# Side-chain substitutions in a minibinder for Listeria Lmo0474

The starting design is a 64-residue helical minibinder that lays its second and third helices across the strands and neighbouring loops of the Listeria protein Lmo0474. All structures and outcomes here are computed predictions, unconfirmed by experiment.

Target sequence: MQNDMYNNIRLSVIQLIDSKKENLKENNIKLTIIKNEKDGYVVELDNDKCMAEIVVEEPTYTPYRYISFEVVSLMDGKVKIIYSWYDDETSQWSDIEKELNKGIQFLNNFKTMEQ

Starting design: MSEEEFKALILELIKSLEAEYAGITDPRDLLEFLLDRIDELGDYTVDQRKQWFRIVKEYVRNNL

Structure prediction before any mutation:
């Protein structure tokens, strides 16, 4: 039996990512679609310094409702989490869009955000 | 090293660490633990670090 809310969110995330293709290319961020199926959408964004993975699925045992999103630094020979967001039952589409945009900005701004 | 050989190395490393992470039940904590162990793979490229992230995150999603 299909979950309508999950399906709507998955399709909305696909549309959001597709709408960003030109901007990502202009910022030298490679977009790779790992999975695009009814049971899951997995997309990766990367450049030489950072990588992000957005997963939209119906998890069995994990703490997110539909979305897990991590951004890692690849610098200094390491893979270190610099941003992480998981949705929950209180997340509205506006919250999801906001957090996806926020995480993607880490890739755009990572080299200029040195402390 | 080929991509298939590297993936096999990653999966073998993850299995070898099971005693250390068997008590970790939070997927985010498990992800961070496993990502921190990339140094045990030795000398690696940016592309290998990207593969490490992808494979480890997938492992954590599927192995609670």
């Amino acid at each position: 039996m299909q979950n309508d809310m999950y399906n709507n969110i998955r399709l909305s995330v696909i549309q959001l990512i597709d709408s960003k293709k030109e901007n990502l290319k202009e910022n030298n961020i490679k977009l790779t679609i790992i999975k695009n199926e009814k049971d899951g959408y997995v997309v990766e964004l990367d450049n030489d310094k950072c990588m992000a993975e957005i997963v939209v699925e119906e998890p069995t045992y994990t703490p997110y409702r539909y979305i897990s999103f991590e951004v890692v630094s690849l610098m200094d020979g390491k893979v270190k989490i610099i941003y992480s967001w998981y949705d929950d039952e209180t997340s509205q589409w506006s919250d999801i869009e906001k957090e996806l945009n926020k995480g993607i900005q880490f890739l755009n701004n990572f080299k200029t955000m040195e402390q | 090293m080929s991509e298939e050989e590297f993936k096999a190395l990653i999966l073998e490393l993850i299995k070898s660490l099971e005693a250390e992470y068997a008590g970790i039940t939070d997927p985010r904590d498990l992800l961070e633990f496993l990502l921190d162990r990339i140094d045990e793979l030795g000398d690696y490229t940016v592309d290998q670090r990207k593969q490490w992230f992808r494979i480890v995150k997938e492992y954590v999603r599927n192995n609670l």

On the binder's helix 2, L31 and L35 lie against target I81. On helix 3, F53 sits among target M51, E53, E70, V72 and V79, while R49 follows the target loop from L74 to V79. Binder K50, R54, K57 and R61 form salt bridges with target D46, E44, E70 and E57, respectively.

Each step modifies the parent, meaning the best design so far. Residues belong to the binder unless marked as the target's.

## Step 1: L31Y and D36T

L31 rests against target E70 and I81, and D36 grazes target V79. Should tyrosine and threonine be avoided here?

Result: As a pair, yes; predicted binding drops. Y31 keeps the same partners, while T36 makes no lasting contact. Tyrosine may fit less well than leucine, but the contacts do not settle the cause.

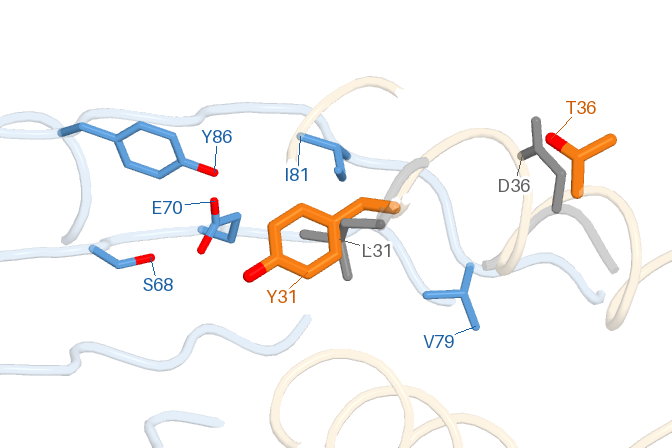
L31Y and D36T near target E70, V79 and I81, with old side chains gray, new ones orange and target residues blue. These views use one predicted model apiece and draw its polar contacts as dashes; some don't hold up in repeat predictions, and the text doesn't count them.

## Step 2: E32S

E32, on helix 2, only brushes target I81. Could shortening it to serine cost the binder some grip?

Result: No, the modelled grip stays about the same, and the parent is retained. Serine brushes the same residue, suggesting that glutamate's length and charge add little here.

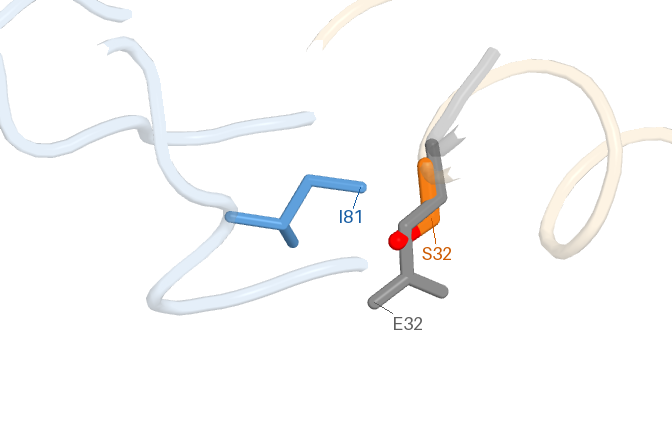
E32S beside target I81.

## Step 3: E18H and D39T

E18, on helix 1, has no stable target contact, and D39, on helix 2, just reaches target G77. Is it true that these substitutions leave binding unaffected?

Result: Yes, predicted binding is essentially unchanged, and neither is kept. T39 settles against target K78, I38 meets target V79, and K57 hydrogen-bonds to the backbone of target E53. Added contacts need not improve a design.

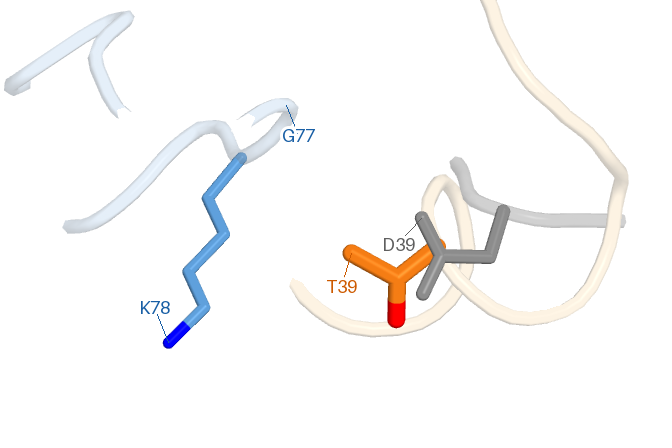
D39T with target G77 and K78.

## Step 4: R61K and L64V

R61 lies against target V55 and pairs with target E57, while the terminal L64 touches target Y61. Should these shorter replacements be avoided?

Result: Not necessarily; they are neutral in the prediction, and the parent stays. K61 preserves the salt bridge, which may be what matters, while V64 only skims target P63.

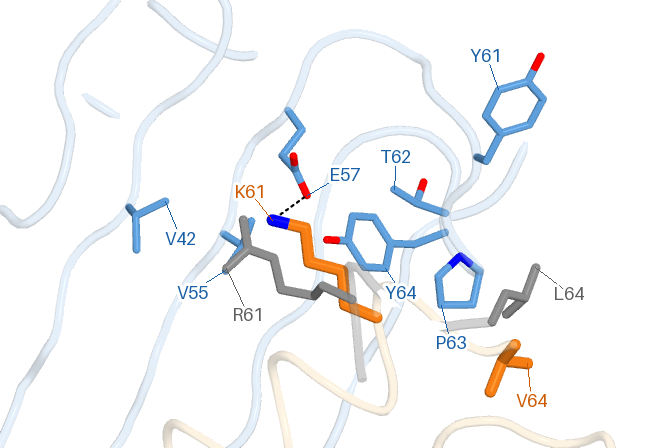
R61K and L64V near target V55, E57, Y61 and P63.

## Step 5: R28M and K50R

R28 lightly touches target S84 and Y86. K50 lies along target M51 and L74, pairs with target D46 and hydrogen-bonds to the backbone of target N47. Could these substitutions loosen the grip?

Result: Yes, the predicted grip loosens greatly. The binder cannot be placed reliably, so there are no new contacts to interpret. Arginine's broad tip may not fit where lysine does, though R28M could also be responsible.

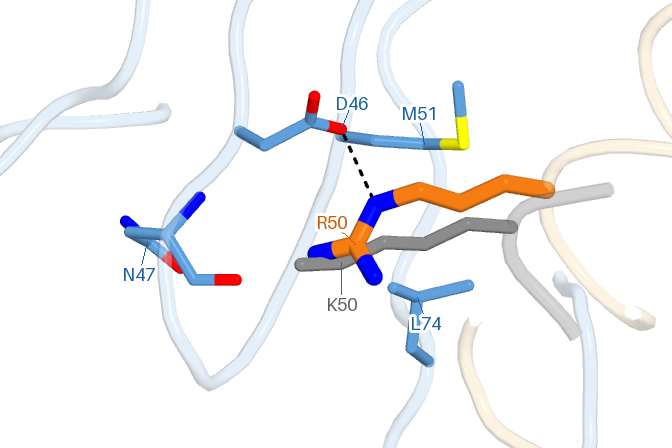
K50R with target D46, N47, M51 and L74.

## Step 6: I38M, F53L and L64M

I38 has no steady partner, F53 occupies the patch around target M51 and V72, and L64 touches target Y61. Is binding indifferent to these exchanges among hydrophobic residues?

Result: No, predicted binding falls steeply. L53 keeps target M51, V72 and V79 but loses target E53 and E70. M38 remains unengaged, and M64 makes only glancing contact. Leucine probably covers the patch less fully than the ring, although its effect is not isolated.

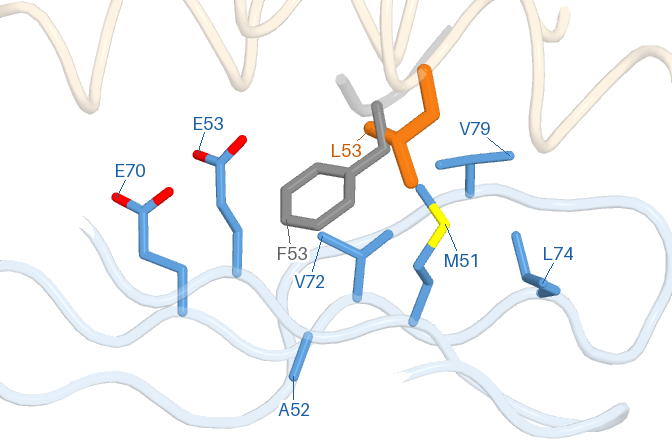
F53L among target M51, E53, E70, V72 and V79.

## Step 7: D39T and T45S

D39 grazes target G77, and T45, in the loop before helix 3, has no lasting target contact. Should this pair be avoided?

Result: No, it boosts predicted binding and becomes the parent. T39 still grazes target G77 and S45 remains unengaged, so the contacts do not explain the gain. D39T is neutral alongside E18H in step 3, but neither of the present substitutions is tested alone.

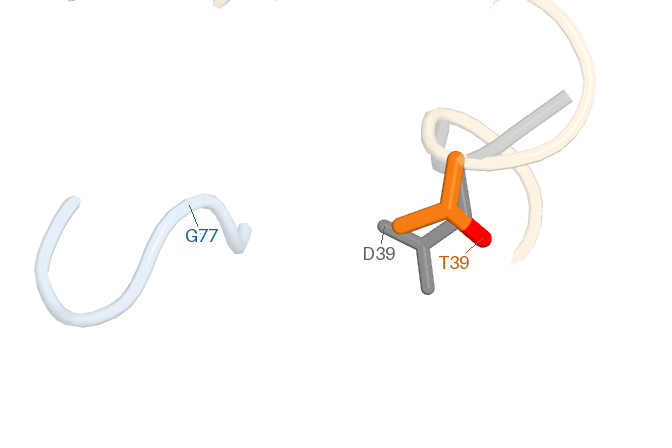
D39T beside target G77.

## Step 8: K50H

K50 links target D46 and the backbone of target N47 while lying along target M51 and L74. Could histidine cost some grip?

Result: Yes, the computed grip is far weaker. H50 hydrogen-bonds to target E44 and D46, but the salt bridge, the backbone bond and the contact with target L74 disappear. This lone substitution suggests that the site needs lysine's reach and charge, which the shorter, mostly neutral histidine lacks.

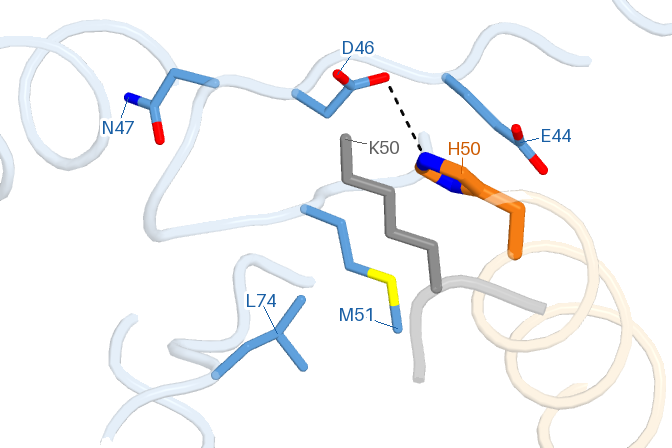
K50H with target E44, D46, N47, M51 and L74.

## Step 9: I38Q and R61W

In this parent, I38 skims target G77 and V79, and R61 pairs with target E57. Is it true that glutamine and tryptophan would make no difference?

Result: No, binding is predicted to drop. Q38 has no stable contact, and W61 trades the salt bridge for target P63, Y64 and Y86. Aromatic contact may not repay the lost charge pair, or a polar residue may suit position 38 poorly.

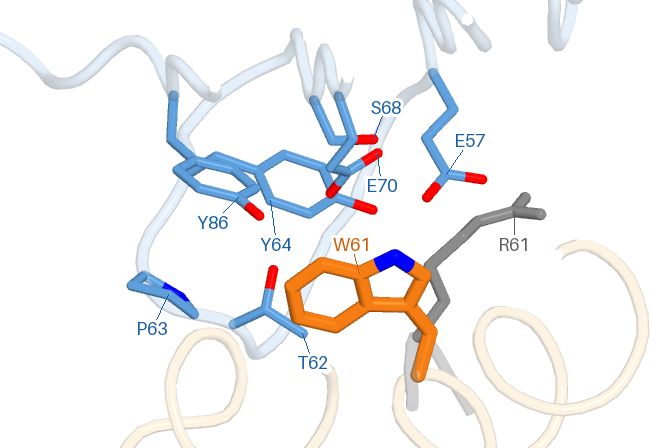
R61W near target E57, P63, Y64 and Y86.

## Step 10: V46N, F53I and K57W

V46 touches target D48, and F53 covers the central patch. K57 hydrogen-bonds to target S68 and pairs with target E70. Should this combination be avoided?

Result: Yes, modelled binding declines. N46 only grazes the target, and I53 loses target A52, E53 and E70. W57 covers part of phenylalanine's former ground but gives up lysine's polar bonds. Its ring may partly compensate for F53I, though the effects cannot be separated.

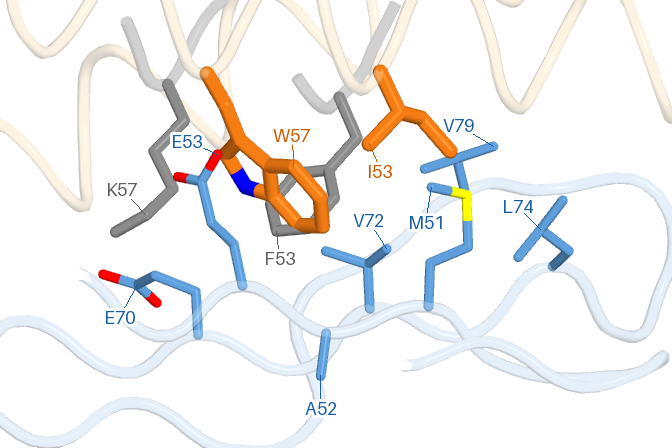
F53I and K57W among target M51, A52, E53, E70 and V72.

## Step 11: R28F, V46G and L64I

R28 rests on target S84 and Y86, V46 meets target D48, and L64 brushes target Y61. Could these substitutions weaken the hold?

Result: Yes, the predicted hold weakens. F28 adds target I81 and I64 meets target T62, but G46 loses contact. Glycine may also destabilize the start of helix 3, one possible cause among several.

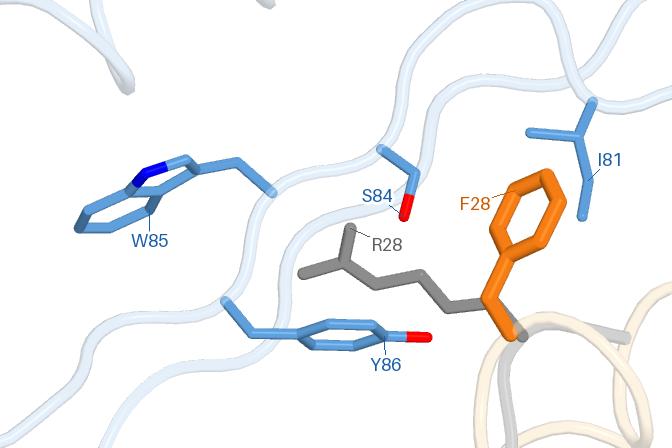
R28F with target I81, S84, W85 and Y86.

## Step 12: V46Y, R49D and K50G

V46 touches target D48, R49 hydrogen-bonds to the backbone of target L74, and K50 pairs with target D46. Would binding be unaffected by replacing all three?

Result: No, predicted binding drops sharply. Y46 finds no steady partner, D49 pairs with target K30, and G50 scarcely reaches the target. Helix 2 gains hydrogen bonds to the target backbone, but these apparently cannot make up for the long, basic side chains.

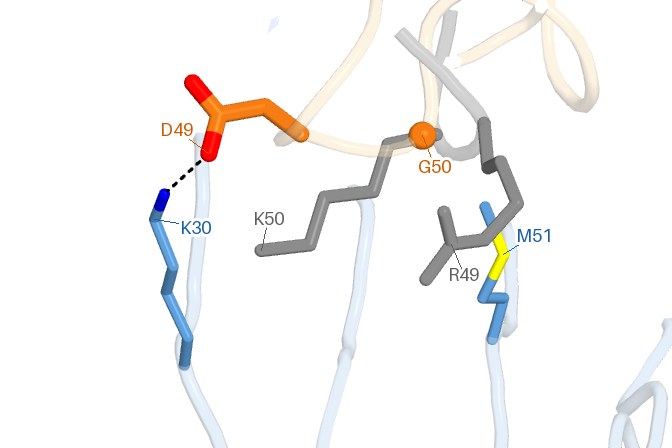
R49D and K50G near target K30 and M51, with the old binder laid onto the new pose.

## Step 13: R28I and R49E

R28 contacts target S84 and Y86. R49, besides its backbone bond, runs along target G77, K78 and V79. Should these replacements for arginine be avoided?

Result: Together, yes; computed binding is far weaker. I28 keeps only target Y86, E49 loses the backbone bond and target K78, and F53 covers less ground. Glutamate cannot donate a hydrogen bond to a backbone carbonyl as arginine can, which plausibly contributes.

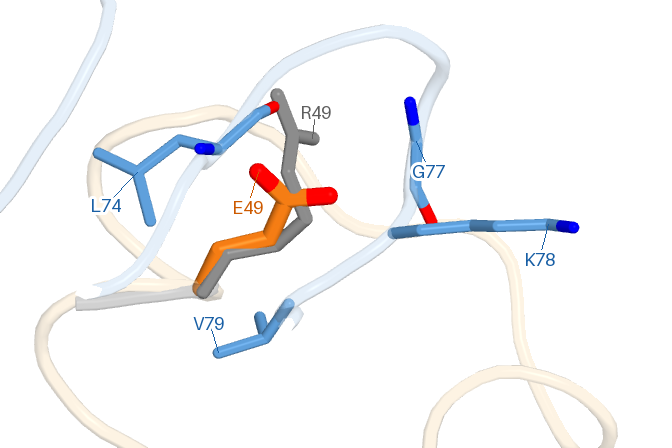
R49E beside target L74, G77, K78 and V79.

## Step 14: L35V

L35 lies against target V79 and I81. Could the smaller valine cost some grip?

Result: No, the predicted grip tightens, and this becomes the parent. V35 touches only target V79 and F53 loses some contacts, but P27 gains target T62, R28 gains target P63, and T39 hydrogen-bonds to the backbone of target V79. The smaller side chain may let helix 2 settle differently.

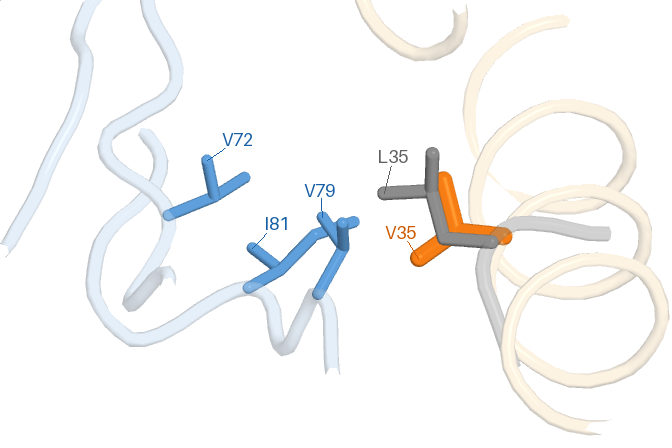
L35V with target V72, V79 and I81.

## Step 15: V35L, W52I and N62R

V35 and W52 both touch target V79, while N62 has no stable target contact. Is it true that restoring leucine, with these two substitutions on helix 3, leaves binding unchanged?

Result: No, predicted binding rises, and all three carry forward. Neither I52 nor R62 engages the target steadily, and the contacts gained in step 14 vanish. However, T39 meets target K78, R49 bonds to that residue's backbone, and F53 regains target A52. Removing tryptophan's bulk may help the binder seat against the loop, or R62 may complement the acidic surface from a distance.

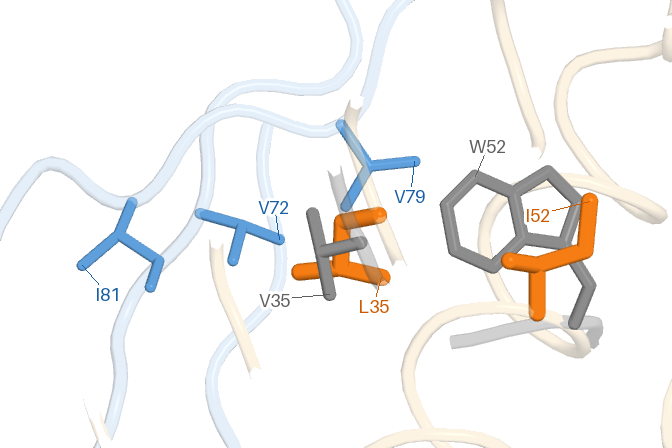
V35L and W52I near target V72, V79 and I81.

## Step 16: L35W

The restored L35 rests on target V79. Should tryptophan be avoided here?

Result: Yes, expected binding falls heavily. W35 reaches target V72, V79 and K80, but T39 and R49 both lose hold of target K78. The large ring probably crowds a space that accommodates valine or leucine.

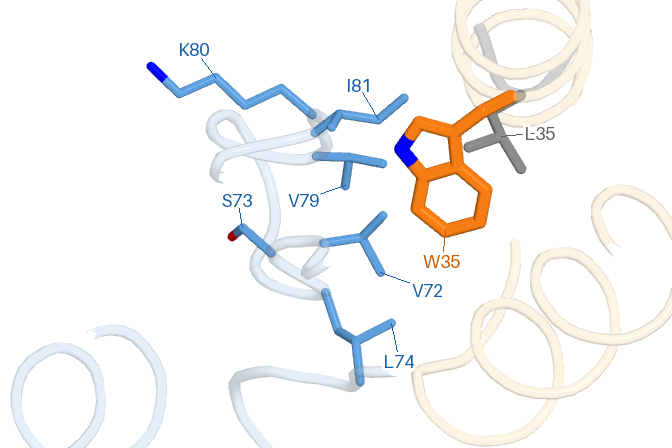
L35W among target V72, L74, V79, K80 and I81.

## Step 17: R49T, K50N and R61W

R49 now bonds to the backbone of target L74 and K78, while K50 and R61 pair with target D46 and E57. Could uncharged replacements cost some grip?

Result: Yes, the modelled grip loosens greatly, and the parent stays. The binder shifts, with T49 moving to target M51, N50 hydrogen-bonding to target D46, and W61 lying along the target loop from Y61 to Y64. Losing the backbone bonds and salt bridges together is the likely cause.

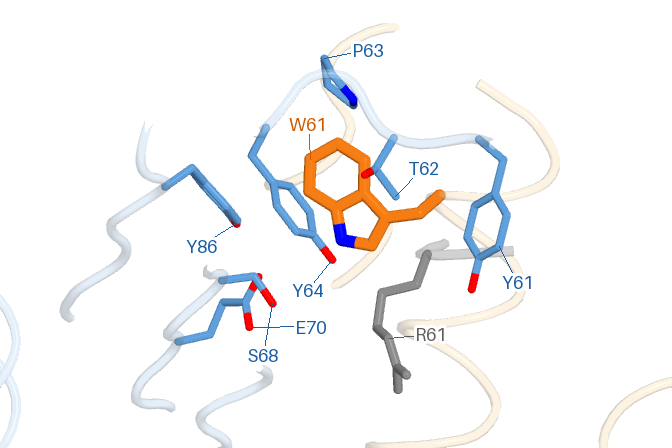
R61W with target Y61, T62, P63, Y64 and Y86.

## What this target wants from a binder

The best design comes from step 15. It carries D39T, T45S, W52I and N62R, has a confidently modelled interface, and is predicted to bind far better than the starting design.

Final design: MSEEEFKALILELIKSLEAEYAGITDPRDLLEFLLDRITELGDYSVDQRKQIFRIVKEYVRRNL

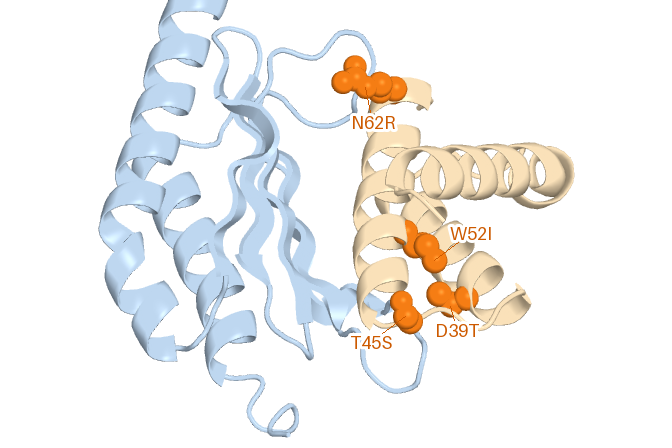
The final complex, with the target pale blue, the binder pale orange and side chains that differ from the start as orange spheres.

The predictions favor a helix that presents a hydrophobic ring flanked by long, basic side chains. F53 covers the patch around target M51, V72 and V79, R49 bonds to the backbone of target L74 and K78, and K50 reaches target D46 and N47. The evidence is most direct for K50, since R49 and F53 change only alongside other residues. R54, K57 and R61 complement target E44, E70 and E57, and lysine appears acceptable at position 61.

On helix 2, the predictions favor modest aliphatic side chains facing target V79 and I81: leucine at 31, and leucine or valine at 35. The retained gains come from pairs of substitutions at or beyond the edge of the interface, T39 with S45 and I52 with R62.

The clearest things to avoid are tryptophan at 35 and histidine at 50. Combinations that shrink F53, put an acid at 49 or strip the basic residues from helix 3 also lower predicted binding, even when they create new contacts.